# A nanobody interface on a bacterial nucleotidyltransferase domain

## The covered surface

The nanobody covers a helix, the strand beside it and several nearby loops on a bacterial polymerase beta nucleotidyltransferase domain-containing protein. This surface combines exposed hydrophobic side chains with several acidic ones. CDR1 and CDR2 lie along the helix, CDR3 reaches across to the strand, and a stretch of framework meets the target's N-terminal end.

Target sequence: MNKIYAEHEISGIVGPILKAYDVNRAWLFGSYARGDASEESDIDLRIEGGQIKGMFGLGRLYDELTSALKKPVDLVTTEALSHKANVHRVSRFRSNIEEEEKLIYEKQEY

Starting nanobody: EVQLVESGGGLVQPGGSLRLSCTTSTSGSFILRQGWYRQAPGKQRELVASIDRRGLTNYADSMKGRFTISRDNARNTVFLEMNNLTTEDTAVYYCNAYVVSLDGLFDHYWGQGTQVTVSS

Structure prediction before any mutation:
């Protein structure tokens, strides 16, 4: 499980899961997006949209992603980044994400 | 809110063993993963081991075979058993919890760190 995934491998593994949750889009960020991931690196994902109900729904999604990838995931939602109450806590994450993220999943409309 | 309570560090001779423990308690957050990181002087903090709610473990390559992470599910307590210690294992060891809050924000929380010193 100390594997360095290629971007397309991550997309192939997470895509069916994200589709099942009706997620609209997802991006890699962090070391995998920069191309400097090590075998110990977490997989950093931002997701947008979806039928995800509260922190327990997010926890289930996290469990499914980590089970499928066999690696820890650091997960963030666009909605959490945009929420007024979170602005001060997420400003550093927002800056890093915008500079380096790569789209890896997008829901097909209709 | 997240609180981490660590114990088990100290001074040990080369070849010796230590067992670290960390209990995580939460209010308004859901624990997804717990683990141990370490930071030696002049070095960056590095993963030692982590374990998630389903028992999936992740070890840094240099710890394989010598260190074991385990979890007491009933208490949200993780243990790190460290065997065959060398001077290269000298570091501050940090407990970590990865959680999701009611606001939907995922975040890492850290203990204060416990010193492990391997010295003859």
């Amino acid at each position: 499980m100390n594997k360095i995934y290629a971007e397309h491998e991550i997309s192939g593994i997470v895509g069916p899961i994200l589709k099942a949750y009706d997620v609209n889009r997802a991006w890699l960020f962090g070391s995998y997006a920069r191309g400097d991931a090590s075998e110990e690196s977490d997989i950093d994902l931002r997701i947008e949209g979806g039928q995800i109900k509260g922190m327990f729904g997010l926890g289930r999604l996290y469990d499914e992603l980590t089970s499928a990838l066999k690696k820890p995931v650091d997960l963030v939602t666009t909605e959490a980044l945009s929420h007024k109450a979170n602005v001060h806590r997420v400003s550093r994450f927002r800056s890093n994400i915008e500079e380096e993220e790569k789209l890896i999943y997008e829901k097909q409309e209709y | 809110e997240v609180q981490l309570v660590e114990s088990g560090g100290g001074l040990v001779q080369p070849g010796g063993s230590l067992r670290l423990s960390c209990t995580t308690s939460t209010s308004g957050s859901f624990i997804l993963r717990q683990g141990w990181y370490r930071q030696a002087p002049g070095k960056q903090r590095e993963l030692v081991a982590s374990i998630d709610r389903r028992g999936l473990t992740n070890y840094a390559d240099s710890m394989k075979g010598r260190f074991t992470i385990s979890r007491d599910n009933a208490r949200n307590t993780v243990f790190l058993e460290m065997n065959n210690l060398t001077t290269e294992d000298t570091a501050v060891y940090y407990c970590n919890a990865y959680v999701v809050s009611l606001d939907g924000l995922f975040d890492h929380y850290w203990g204060q760190g416990t010193q492990v010193t391997v010295s003859s």

Residues are numbered sequentially along each chain, without an antibody numbering scheme. All structures and effects described here come from computation, and none has been measured in an experiment. Each mutant carries one replacement in the nanobody and is compared with the working design, the best sequence up to that point.

## CDR1 and CDR2 along the helix and loops

S29V, in CDR1, gives a poorer predicted binder than the starting nanobody. Serine only grazes target M55, and valine does no more, so the added hydrophobic bulk finds nothing new to cover. The contacts do not explain the loss, and serine stays.

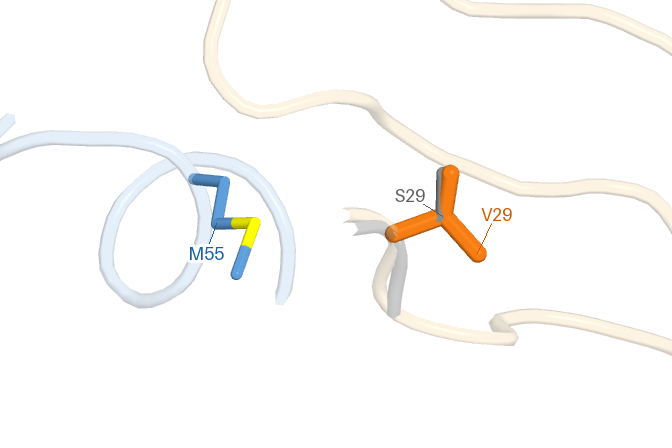
S29V beside target M55, with the old side chain in gray, the new one in orange and target residues in blue. The close-ups each come from a single predicted structure, whose polar contacts are dashed; the text goes by what most predictions agree on, which may be fewer bonds.

R54L, in CDR2, leaves predicted binding about the same. The arginine rests against target D63 and hydrogen bonds to target S67. Leucine keeps the first contact and cannot make the second, while binder L56 picks up a contact with target K71. The bond to S67 seems dispensable in this setting, but with nothing gained overall, arginine is retained.

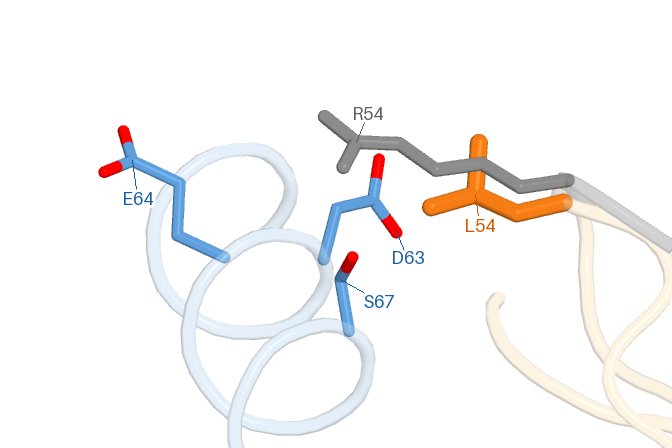
R54L with target D63, E64 and S67.

N58F, further along CDR2, is computed to be favorable. Asparagine touches only target P72, whereas phenylalanine lies against P72 and also reaches target N2 and E40. Aromatic rings pack well on proline, and this one spans several target loops, which probably outweighs the contact that binder L56 loses with target K70. This mutant becomes the working design.

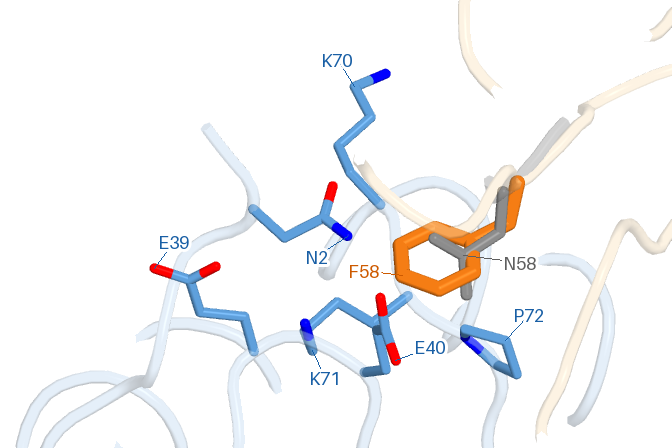
N58F among target N2, E39, E40, K70, K71 and P72.

R53Y makes a much poorer predicted binder. In the working design, this CDR2 arginine forms a salt bridge with D63 on the target helix. With tyrosine, the complex cannot be placed with any confidence, so there are no reliable new contacts to compare. Losing the charge pair is a plausible cause, and the replacement is dropped.

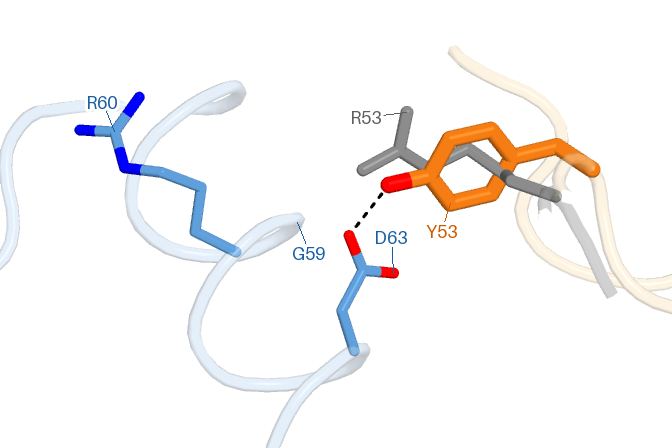
R53Y near target G59, R60 and D63.

## CDR3 and CDR1 between helix and strand

Y98W, in CDR3, is computed to be strongly unfavorable. Tyrosine lies against target Y62 and D74, and hydrogen bonds to the backbone of target L75 in the strand. Tryptophan touches and hydrogen bonds to Y62 but gives up the strand contacts. Binder R33 also loses its salt bridge with target D42, its contact with P72 and its bond to the V73 backbone. The larger ring appears to disturb a shared polar network, and a few new packing contacts elsewhere do not make up for it.

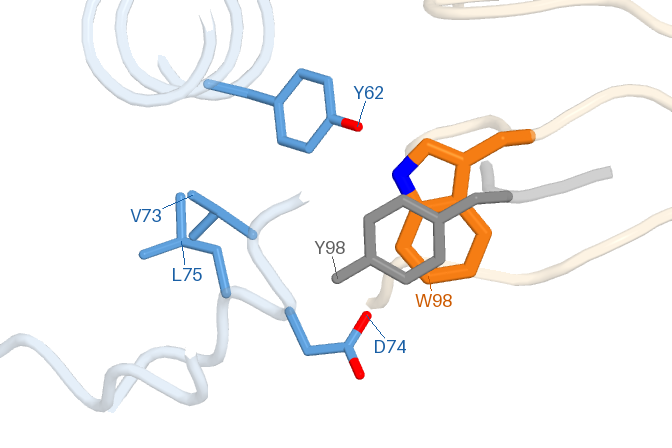
Y98W with target Y62, V73, D74 and L75.

Y98R, at the same position, is also a much poorer predicted binder. The new arginine forms salt bridges with target D42 and D74, but the tyrosine's packing and its bond to the L75 backbone disappear. Binder R33, which already pairs with both aspartates, loses D42 along with its contacts to target Y62 and P72. The two arginines may compete for one acidic site, so a new salt bridge need not be a net gain. Y98 is kept.

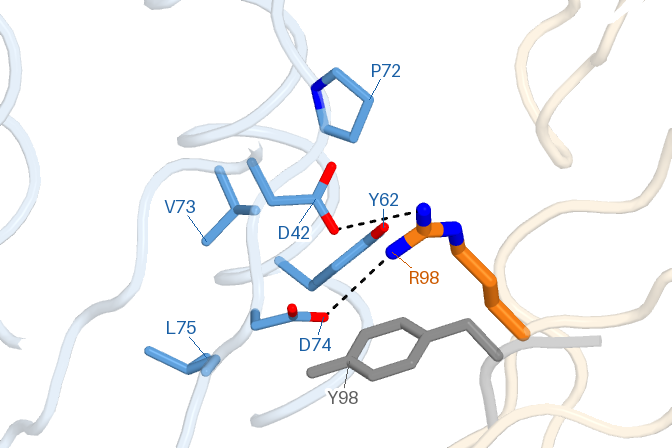
Y98R with target D42, Y62, P72, V73, D74 and L75.

L102E, in the middle of CDR3, yields a better predicted binder. Leucine and glutamate both rest against target M55, and no new salt bridge or hydrogen bond appears. Glutamate's methylene groups can supply some nonpolar contact, but the contacts offer no clear reason for the improvement. The working design is now N58F+L102E.

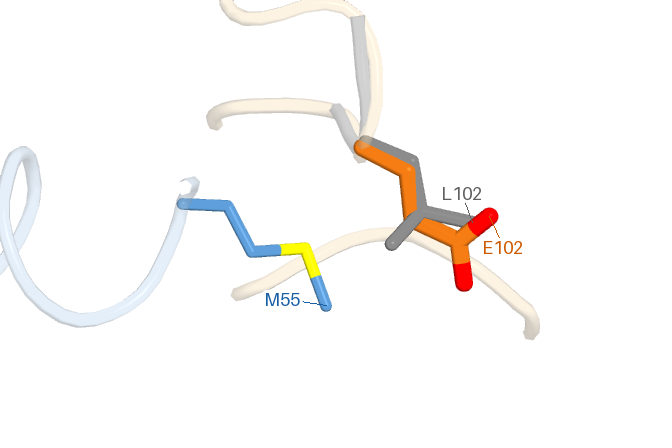
L102E next to target M55.

L32I, in CDR1, is computed to be unfavorable. Either side chain packs against target Y62, and the differences lie in the neighbors. Binder R33 trades its hydrogen bond to Y62 for simple packing and loses target D42 and P72, while binder D52 comes close to the like charge of target D63. Isoleucine branches nearer the backbone than leucine, which may be enough to shift the adjacent arginine. Leucine remains.

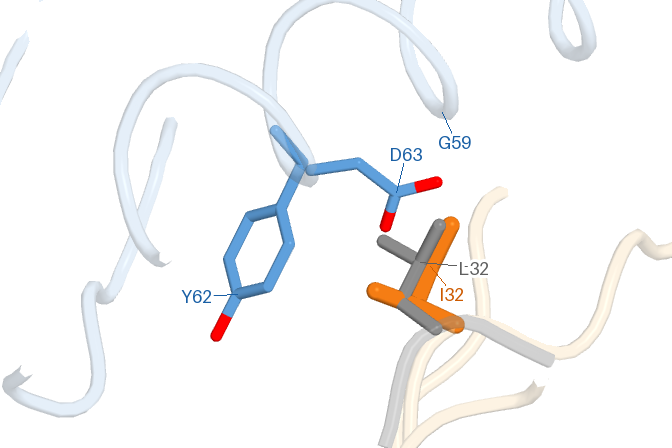
L32I with target G59, Y62 and D63.

Y98W, now made in the design carrying L102E, again gives a much poorer predicted binder. This time tryptophan keeps contact with target D74 as well as Y62, yet the bond to the L75 backbone is still absent, and binder R33 again loses target D42, P72 and V73. The repeat suggests that aromatic packing is not enough here, and that tyrosine's size and hydroxyl are what suit the site.

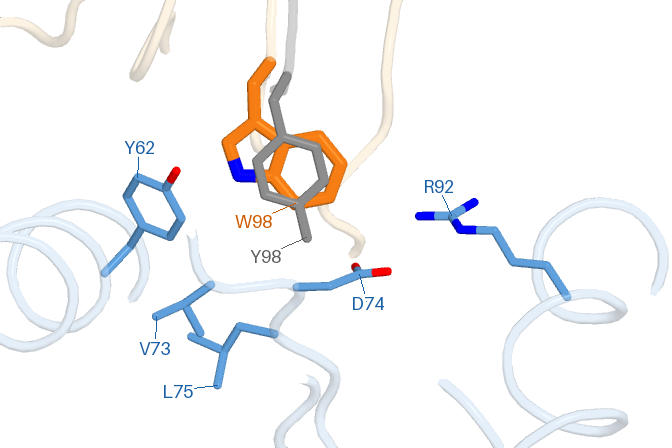
Y98W in the L102E background, with target Y62, V73, D74, L75 and R92.

## The face of the helix

R53S is computed to be strongly unfavorable. Serine is too short to do more than brush target D63, and the salt bridge is gone. Binder R54 finds new hydrogen bonds to target T66 and the D63 backbone, but binder F30 loses target M55, and binder F58 loses target N2 and E40. Since both a small and a bulky neutral residue fare badly, position 53 probably needs arginine's reach and charge.

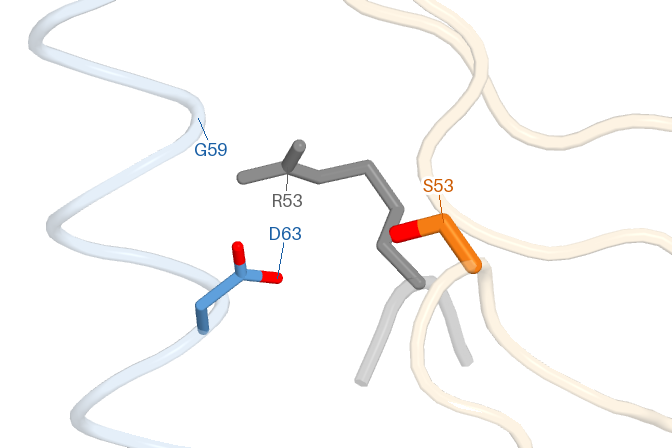
R53S with target G59 and D63.

R54I produces a poorer predicted binder. In the current working design, R54 has a salt bridge with target D63 in addition to its packing there and its bond to S67. Isoleucine keeps only the packing, and further away binder F58 and Y59 lose contact with target N2. Leucine was tolerated in the starting design, so the charge alone may not be the explanation. Isoleucine's branching or the changed background could contribute, and R54 stays.

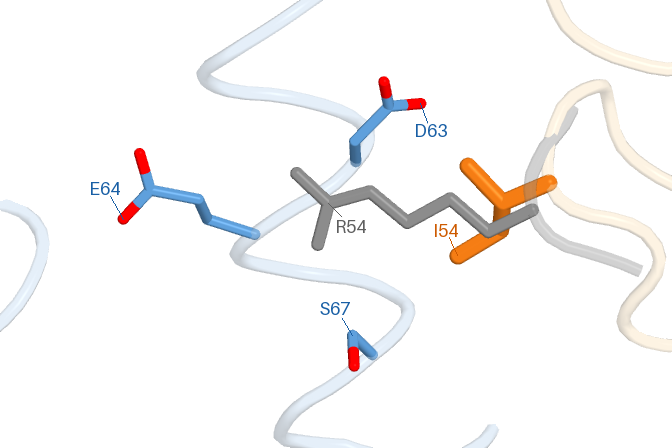
R54I with target D63, E64 and S67.

F30L, in CDR1, is a better predicted binder. Phenylalanine covers target M55, F56 and G59, while leucine covers only the first two. Binder R53 now packs against target G59 and D63 and hydrogen bonds to the G59 backbone. The smaller side chain seems to keep the useful hydrophobic contact while making room for the arginine to settle on the helix. The working design becomes F30L+N58F+L102E.

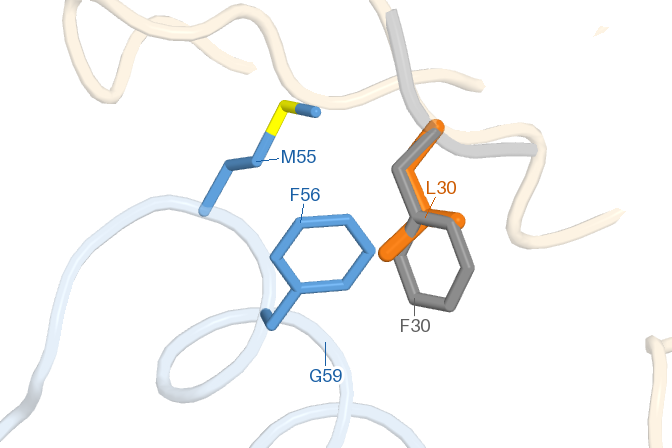
F30L against target M55, F56 and G59.

## The hydrophobic patch around target L58 and Y62

F106L, in CDR3, is computed to be unfavorable. Phenylalanine spans target L58, Y62 and L75, joining helix to strand, whereas leucine reaches the two leucines but misses Y62. Binder D107 gains a salt bridge with target R92, but binder R53 packs less on target D63 and binder F58 loses target N2 and E40. The full ring is probably needed to fill this patch, and it is retained.

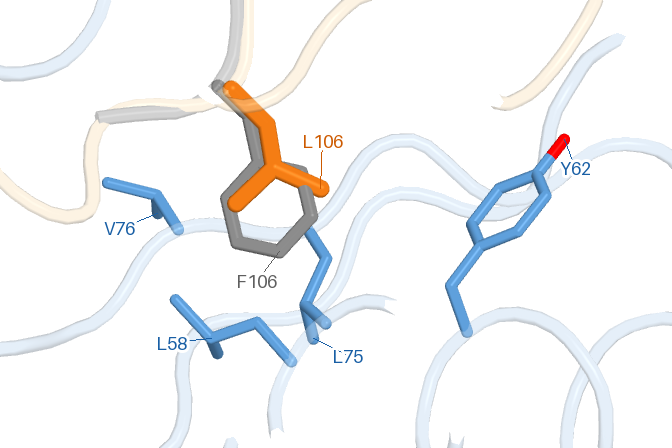
F106L with target L58, Y62, L75 and V76.

L32F results in a much poorer predicted binder. Leucine contacts only target Y62, and phenylalanine adds target L58 and G59. However, binder R53 loses its packing on target D63, and binder F58 again parts from target N2 and E40. The ring may wedge against the helix and alter how the nanobody sits. Together with L32I, this suggests a space that is particular about shape, so the working design keeps leucine.

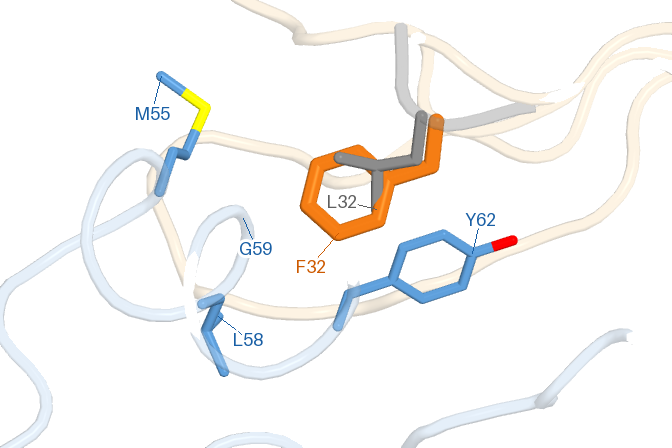
L32F with target M55, L58, G59 and Y62.

## The edges of the interface

L56R, in CDR2, is computed to be roughly neutral. Leucine lies just within reach of target T66, S67 and K70. Arginine packs against K70, but binder R53 loses packing on the helix and binder R54 loses its salt bridge with target D63. These changes may offset each other, and the replacement is not carried forward.

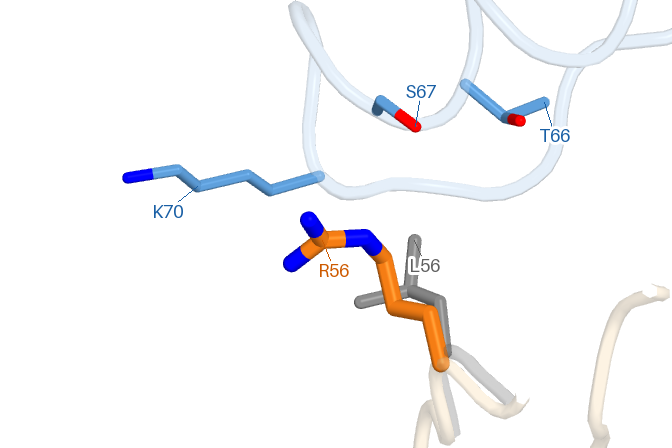
L56R near target T66, S67 and K70.

L56T likewise makes little difference to predicted binding. Threonine has only a glancing contact with target S67, and the salt bridge between binder R54 and target D63 is again absent. Hydrophobic, charged and small polar residues all perform alike here, which suggests that position 56 contributes little. Leucine is left in place.

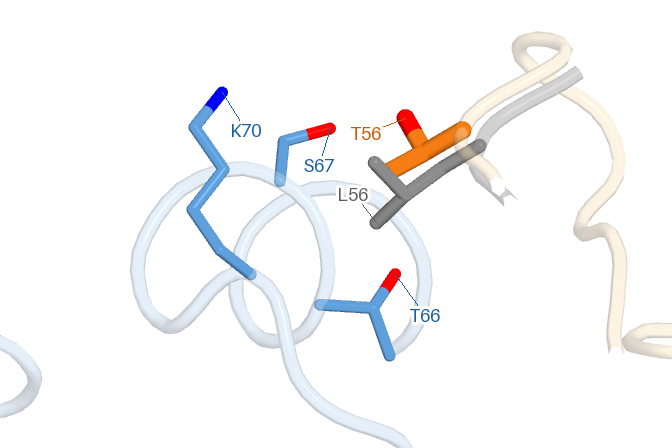
L56T near target T66, S67 and K70.

L105D, in CDR3, is a poorer predicted binder. Leucine rests against target N86 and R89, while aspartate leaves both to form a salt bridge with target K84. Across the interface, binder F58 loses target E40, and binder D61 loses contacts with target M1 and N2. An exposed charge pair competes with water and is probably worth less than the packing it displaces. The replacement is not adopted.

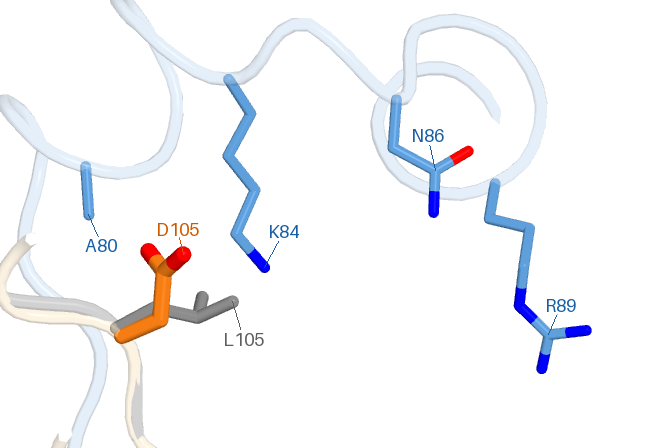
L105D with target A80, K84, N86 and R89.

## The resulting nanobody

The best design is F30L+N58F+L102E. It is a far better predicted binder than the starting nanobody, and its interface is modelled with confidence.

Final sequence: EVQLVESGGGLVQPGGSLRLSCTTSTSGSLILRQGWYRQAPGKQRELVASIDRRGLTFYADSMKGRFTISRDNARNTVFLEMNNLTTEDTAVYYCNAYVVSEDGLFDHYWGQGTQVTVSS

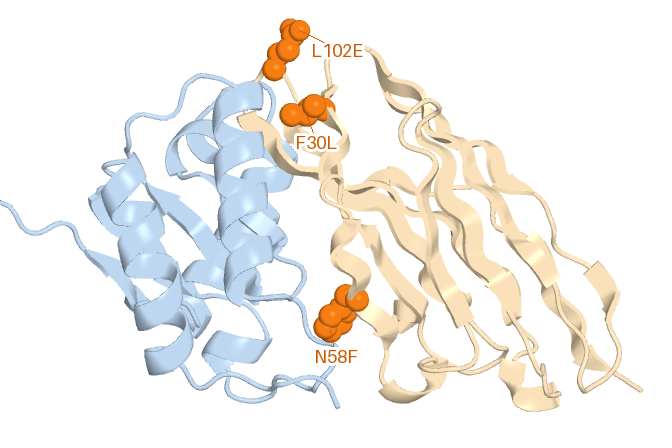
The whole final complex, with the target in pale blue, the nanobody in pale orange and the side chains that differ from the start as orange spheres.

## What this target wants from a binder

The predictions favor two well-placed arginines. Binder R53 pairs with target D63 on the helix. Binder R33 pairs with target D42 and D74; it was never replaced, but every mutant that disrupts its contacts is a poorer predicted binder. Near it, position 98 favors tyrosine, which packs on target Y62 and bonds to the strand backbone at L75.

Among the hydrophobic positions, the predictions favor phenylalanine at binder 58, over target P72 and the adjoining loops, and at binder 106, over target L58, Y62 and L75. Leucine is preferred at 30, 32 and 105. Glutamate at 102 and serine at 29 are favored for reasons the contacts do not reveal. Position 56 is permissive, and position 54 accepts leucine in one background but not isoleucine in another.

The changes to avoid, according to the predictions, are removing the charge at 53, adding bulk at 32 or 98, branching near the backbone at 32, and trading established packing for a new salt bridge. On this surface, a replacement should be judged by what happens to its neighbors as much as by its own contacts.